# A minibinder against a glyoxalase-like domain-containing protein

## The starting design and how it sits

The starting design is a helical minibinder of 66 residues, modelled against the strands and neighbouring loops of a glyoxalase-like domain-containing protein. Every structure and every effect on binding here is a plausible computed estimate, and none has been measured.

Target sequence: MHKSRLGDLVIDCQGGNIDDHAAFWAGALGRTVEEKPKSPRYRRLYGKEGEIGILLQLVEHAPRVHLDIEADNPDREVERLETLGATIVSKLDRWTVMQATSGHRFCVVHPQLPGFEDAATEWDT

Starting binder sequence: SPFQAYAPDPEYSARFIQNDMLGLIEEDTPESRARLRELLAFLAAHKDRSSDLAYAYRMTKEKLAQ

Here is the predicted structure of the unmutated complex.
Amino acid sequence: MHKSRLGDLVIDCQGGNIDDHAAFWAGALGRTVEEKPKSPRYRRLYGKEGEIGILLQLVEHAPRVHLDIEADNPDREVERLETLGATIVSKLDRWTVMQATSGHRFCVVHPQLPGFEDAATEWDT
Amino acid sequence: SPFQAYAPDPEYSARFIQNDMLGLIEEDTPESRARLRELLAFLAAHKDRSSDLAYAYRMTKEKLAQ
């Protein structure tokens, strides 16, 4: 058995200034920007308790959005998603990039946000 | 290059680097290939830090050889 949930919606911002991007999206969504980021290339936007996470990433490719699925056992979650028809694009030590049957790339990661245990779905497998 | 911003902790940023790389590979334009060359140079300096970075290096190198 293992648990998973939708964690972050990740906004891939092509070039420019990540702080300008964060100001726009925080204003648009009524969120606040993290004060002490760990990198110049990503910013977390804090929302209300229970809202999905929003993470901005500065990228060099065309703008897009992708989803992070949090799992307490990423390997079991990857197996479950494969039974639904997803495929592995790249398997890294701490996360896996997958492609959904719709063609969308997404990530399976360890829990990043508080509230995982209360919000996650438990799977029998 | 813009990728030097990951240098303080490239292992921590490996999934962000991977996301950026996969997007550039998919675009396959002269501009995205120029960015992949910059990424390759960054990854060459850091590939031995983790298997994730080594994998990103190999994928980038493979794409550019095409």
């Amino acid at each position: 058995m293992h648990k998973s949930r939708l964690g972050d919606l990740v906004i891939d911002c092509q070039g420019g200034n990540i702080d300008d991007h964060a100001a726009f999206w925080a204003g648009a969504l009524g969120r606040t920007v993290e004060e002490k980021p760990k990198s110049p290339r990503y910013r977390r936007l804090y929302g209300k308790e229970g809202e999905i996470g929003i993470l901005l990433q500065l990228v060099e490719h065309a703008p897009r959005v992708h989803l992070d699925i949090e799992a307490d056992n990423p390997d079991r979650e990857v197996e479950r998603l494969e039974t639904l028809g997803a495929t592995i694009v790249s398997k890294l030590d701490r996360w896996t990039v997958m492609q959904a049957t719709s063609g969308h790339r997404f990530c399976v990661v360890h829990p990043q946000l508080p509230g995982f245990e209360d919000a996650a779905t438990e799977w029998d497998t | 290059s813009p990728f030097q911003a990951y240098a303080p902790d490239p292992e921590y940023s490996a999934r962000f680097i991977q996301n950026d790389m996969l997007g550039l590979i998919e675009e396959d334009t002269p501009e995205s290939r120029a960015r992949l060359r910059e990424l390759l140079a960054f990854l060459a300096a850091h590939k031995d830090r983790s298997s994730d970075l080594a994998y990103a290096y190999r994928m980038t190198k493979e794409k550019l050889a095409q």

Binder helix 2 supplies most of the interface. Its F16 rests against target Y42, L55 and Q57, its A14 against target W95, and its L22 against target V89, V97 and R105. Its R15, D20 and E26 form salt bridges with target D68, R41 and the R64/R105 pair, respectively. Helix 1 lies by target P40, R41 and E60, helix 3 also reaches target E60, and helix 4 meets target S90, L92 and D93.

Each variant is made from the incumbent, the best design so far, and compared with it. All edits are to the binder.

## Helix 2 and its support from helices 3 and 4

The first variant changes A to I at position 14 and F to Y at position 16. Put simply, the pair is predicted to make the binder stick less tightly. Isoleucine adds branched bulk beside target W95, and tyrosine adds a hydroxyl where the binder's ring meets target Y42, L55 and Q57. Either could disturb the fit, but the variant cannot be placed reliably.

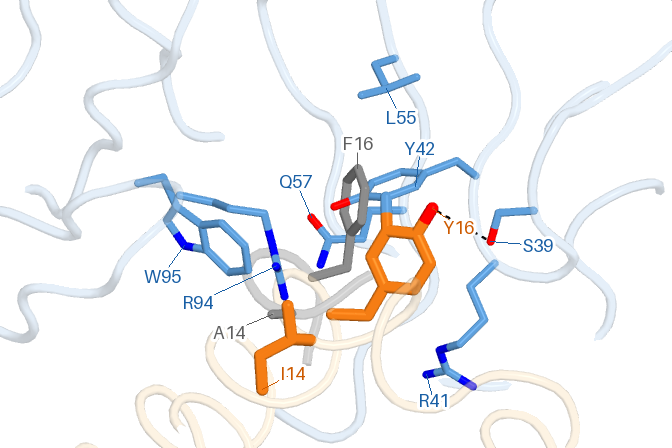
A to I at position 14 and F to Y at position 16 near target Y42, L55, Q57 and W95, with old side chains gray, new ones orange and target residues blue. Each close-up shows one of several predicted models, with close polar atoms joined by dashes; a bond that most other predictions lack is treated as absent in the text.

When L to F at position 24 and R to S at position 35 enter the incumbent, predicted binding declines sharply. Binder L24 lies against target E60 and H61, while binder R35 forms a salt bridge with that same glutamate. The new contacts are uncertain, but serine lacks the charge for the bridge, and phenylalanine may be too broad for the site.

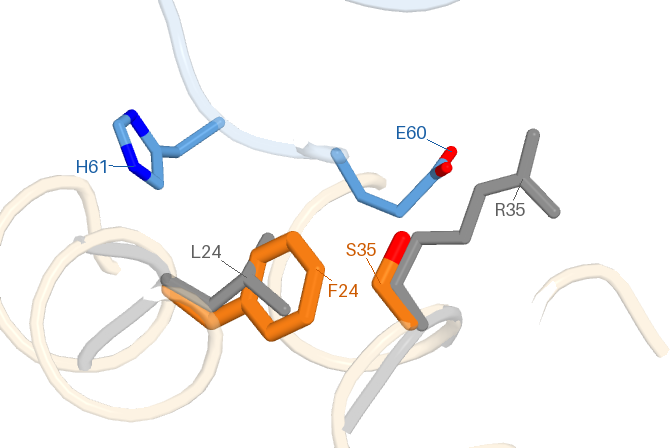
L to F at position 24 and R to S at position 35, overlaid on the incumbent's pose beside target E60 and H61.

With A to L at position 14 installed, the design is expected to be an inferior binder. Alanine touches target W95 with only a methyl group, and leucine has no dependable placement. This edit stands alone, so it suggests that room beside the tryptophan is limited, which also fits the isoleucine variant.

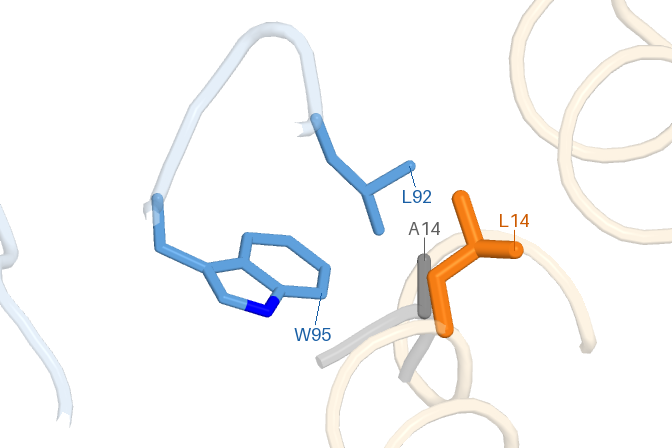
A to L at position 14, with target L92 and W95.

Changing A to Y at position 14 and G to W at position 23 makes the modelled binder stick far less tightly. Binder A14 meets target W95, and binder G23 only grazes target H61, R64 and R105. No trustworthy complex emerges. Two large rings in place of such small residues plausibly hold helix 2 off the surface.

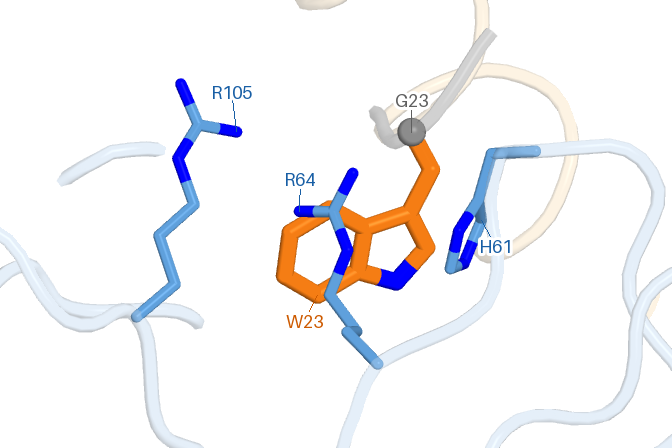
G to W at position 23, with target H61, R64 and R105.

When L to D at position 22 and E to G at position 27 are introduced, computed binding falls steeply. Binder L22 covers target V89, V97 and R105, while binder E27 touches target H61 and hydrogen-bonds to the backbone of target A62. The new arrangement is unresolved. A charge beside valines is probably costly, and glycine both removes a side chain and tends to loosen a helix.

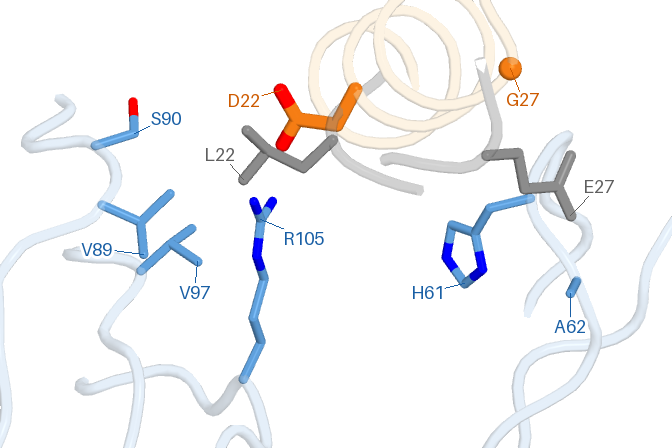
L to D at position 22 and E to G at position 27, with target H61, A62, V89, V97 and R105.

With D to N at position 52 in place, the binder is predicted to be roughly equivalent. Asparagine keeps the hydrogen bond to the backbone of target D93 and removes a like charge near it, while packing shifts from target L92 and D93 to L92 and W95. However, binder E26 loses its bridge to target R64, and binder S51 its hydrogen bond to target D93. These effects may cancel, and the edit is not kept.

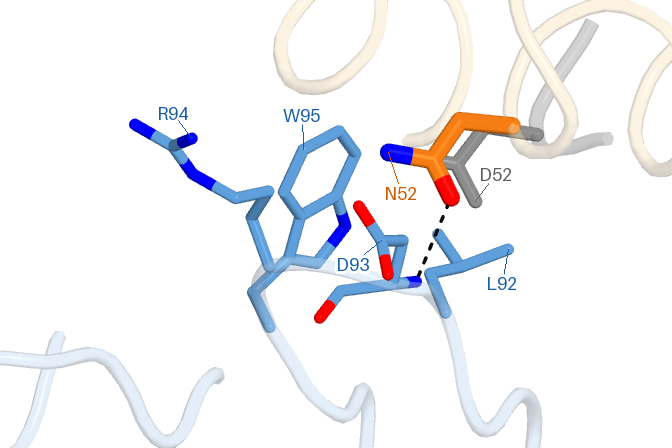
D to N at position 52, with target L92, D93, R94 and W95.

## Helices 1 and 2 along the target's polar patches

Together, Y to Q at position 12 and E to W at position 27 are predicted to loosen the binder's hold greatly. Binder Y12 contacts target K38 and Y42, and binder E27 bonds to the backbone of target A62. Tryptophan cannot accept a hydrogen bond as a carboxylate does, but without a reliable structure neither edit can be singled out.

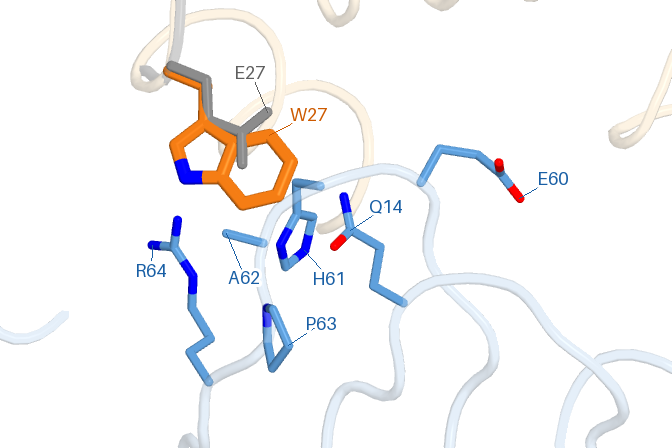
E to W at position 27, overlaid on the incumbent's pose near target H61, A62 and R64.

When the incumbent takes F to R at position 3 and Y to I at position 12, modelled binding drops a long way. Binder F3 leans on target E60, and binder Y12 on target K38 and Y42. Arginine might seem a natural partner for the glutamate, but no settled pose supports that pairing, and the contacts leave the cause open.

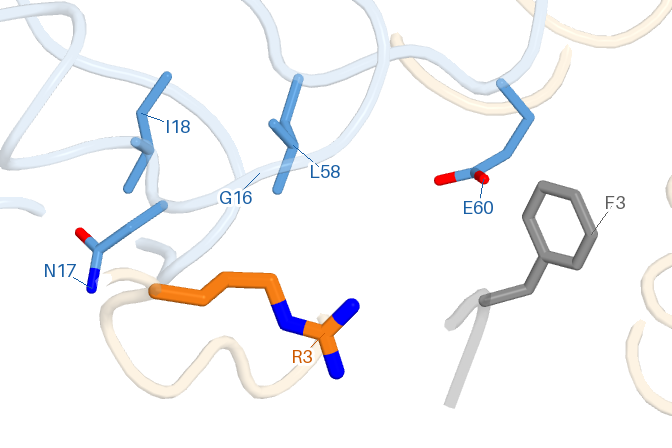
F to R at position 3, overlaid on the incumbent's pose near target L58 and E60.

With Q to S at position 18 and D to E at position 20, the design is expected to be much inferior. Binder Q18 touches target L92. Binder D20 bridges to target R41 and hydrogen-bonds to the backbone of target E60. The variant's geometry is uncertain, but an extra methylene could misalign both polar links, and serine may fall short of the leucine.

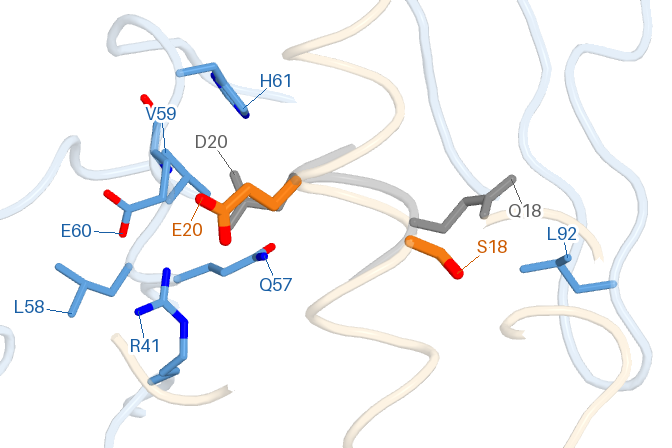
Q to S at position 18 and D to E at position 20, overlaid on the incumbent's pose with target R41, V59, E60 and L92.

Put simply, P to Q at position 2 with E to K at position 26 makes the predicted grip far weaker. Binder P2 touches target E60 and bonds through its backbone to target R41. Binder E26 pairs with target R64 and R105, so lysine would face two positive charges. Repulsion is a likely contributor, although the new contacts cannot be established.

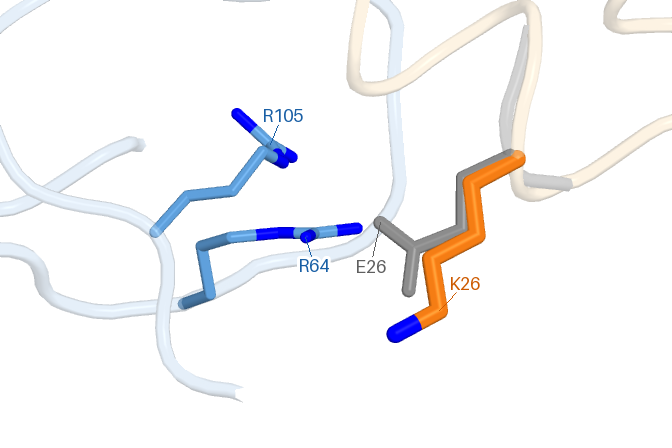
E to K at position 26, overlaid on the incumbent's pose beside target R64 and R105.

## The surfaces around target R41, W95 and R105

When A to L at position 5 is introduced, predicted binding declines. Alanine sits against target P40 and R41, whereas the leucine variant has no clear placement. A larger nonpolar side chain seems poorly suited to this spot beside a charged loop.

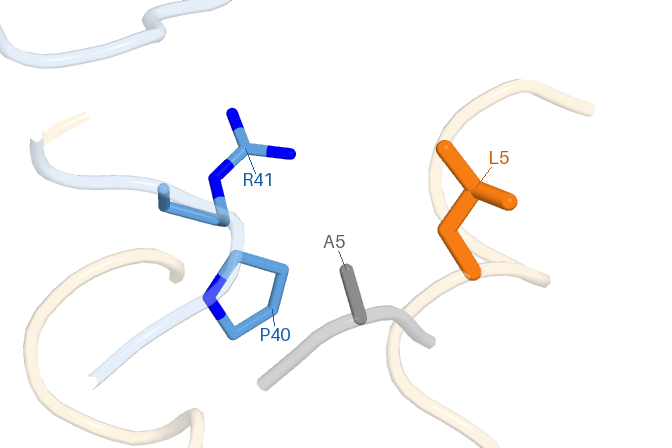
A to L at position 5, with target P40 and R41.

With A to D at position 5 and Q to F at position 18 installed, the binder is predicted to be far superior. Binder D5 keeps alanine's contacts with target P40 and R41 and adds a salt bridge to the arginine. Where glutamine meets only target L92, binder F18 spreads across target S90, L92 and W95. Elsewhere, binder D52 gains contact with target W95, and binder D20 stops packing against target E60. Both charge pairing and aromatic cover of a largely nonpolar patch plausibly help, in unknown shares. This variant becomes the incumbent.

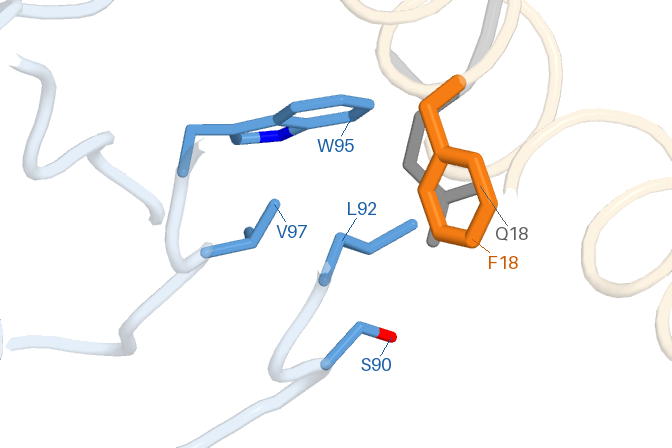
Q to F at position 18, with target S90, L92, W95 and V97.

Changing S to L at position 13 and E to W at position 26 makes the modelled binder stick much less tightly. Binder S13 hydrogen-bonds to target Y42, and binder E26 bridges to target R64 and R105. The complex is poorly defined, but neither bulky replacement can reproduce those polar links, which may explain the loss.

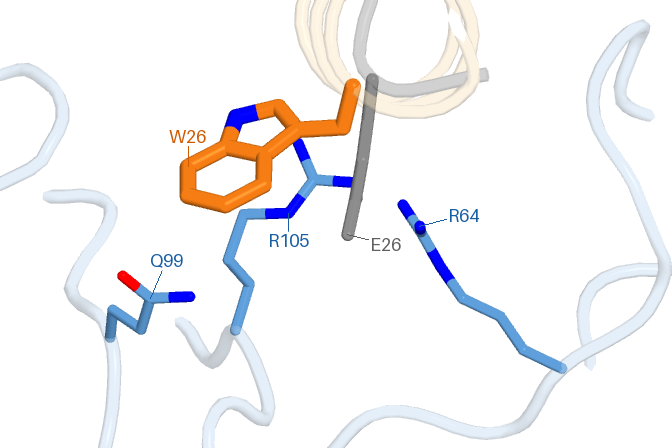
E to W at position 26, with target R64, Q99 and R105.

When Y to E at position 6 and R to P at position 35 are introduced, computed binding declines heavily. In the incumbent, binder Y6 hydrogen-bonds to target R41 and Q57, and binder R35 pairs with target E60. No credible pose results. Glutamate gives up the ring lying against target R41, while proline removes the positive charge and may distort helix 3.

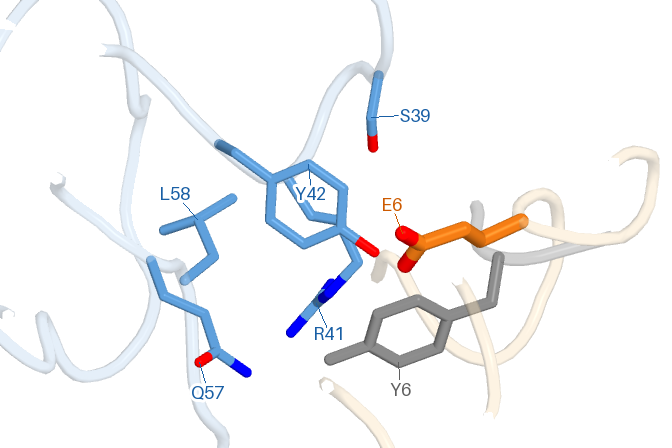
Y to E at position 6, overlaid on the incumbent's pose near target R41, Y42 and Q57.

## The strands bearing target D68 and Y42

With R to K at position 15 and Y to V at position 55, the design is expected to be a superior binder. The incumbent's R15 touches target W95 and V109 but lacks the bridge to target D68 seen in the starting model. Binder K15 makes that bridge, keeps both contacts and adds target C107. Binder V55 meets target L92 as tyrosine does, while binder D52 loses touch with that leucine. Lysine may fit the site better, though its effect is not isolated. Both edits are carried forward.

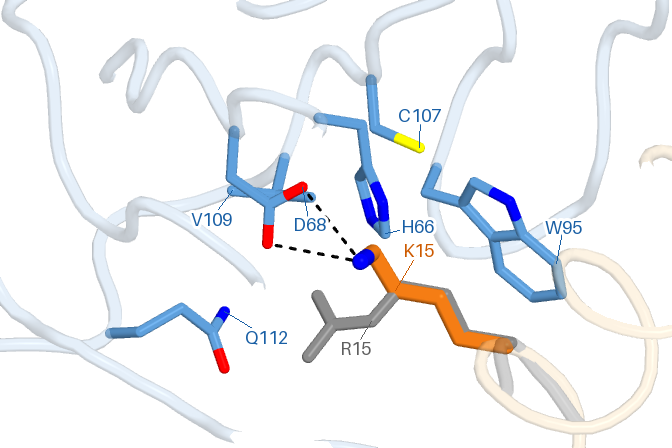
R to K at position 15, with target D68, W95, C107 and V109.

Combining D to W at position 5 with F to T at position 16 is predicted to make the binder stick far less tightly. Binder W5 retains contact with target R41 but not P40. Binder T16 hydrogen-bonds to target Y42 and Q57, yet loses the ring's packing against target Y42 and L55. Binder Y6 and N19 lose hydrogen bonds to target Q57, as does binder S13 to target Y42, although binder D20 regains packing with target E60. The phenylalanine may help organize this whole patch, but the two edits cannot be separated.

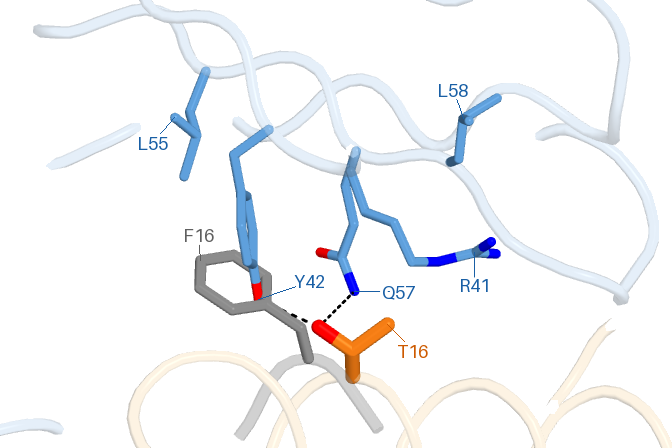
F to T at position 16, with target Y42, L55 and Q57.

When Y to G at position 12 is introduced into the incumbent, predicted binding improves, and the edit is kept. The incumbent's Y12 rests against only target K38, and glycine just brushes target Y42. The contacts do not explain the gain. The ring appears dispensable here, so the earlier losses with glutamine and isoleucine at this position may owe more to their partner edits.

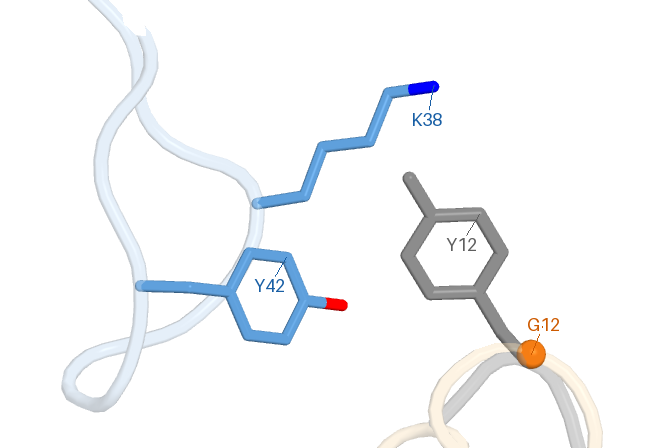
Y to G at position 12, with target K38 and Y42.

## The whole interface

The best design overall carries D5, G12, K15, F18 and V55. It is predicted to bind far better than the start, and its interface is modelled with confidence.

Final binder sequence: SPFQDYAPDPEGSAKFIFNDMLGLIEEDTPESRARLRELLAFLAAHKDRSSDLAVAYRMTKEKLAQ

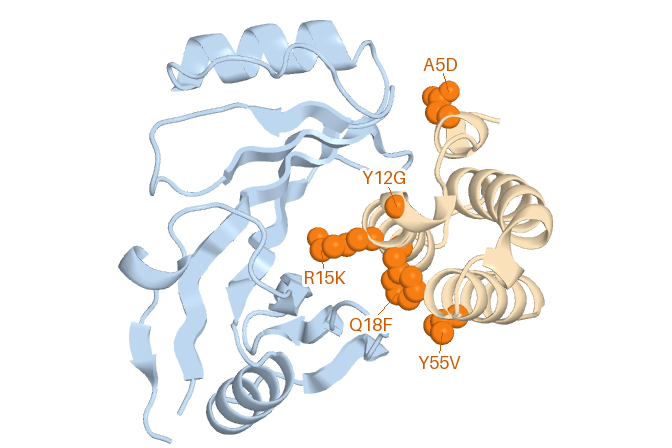
The final complex, with the target pale blue, the binder pale orange and side chains that differ from the start as orange spheres.

The predictions favor a binder whose helix 2 covers the target's nonpolar patches: phenylalanine at 16 against target Y42 and L55, phenylalanine at 18 against target L92, W95 and V97, and leucine at 22 against target V97. Around these they favor complementary charges, with aspartates at binder 5 and 20 for target R41, lysine at 15 for target D68, glutamate at 26 for target R64 and R105, and arginine at 35 for target E60. Binder Y6, S13, N19 and E27 supply hydrogen bonds. Much of this rests on modelled contacts and paired edits.

Single edits favor glycine over tyrosine at binder position 12, and alanine over leucine at 5 and 14. The paired variants further suggest avoiding bulk at binder 23, a charge at 22, loss of the ring at 16, and replacements that remove or reverse the charges facing target R64, R105 and E60.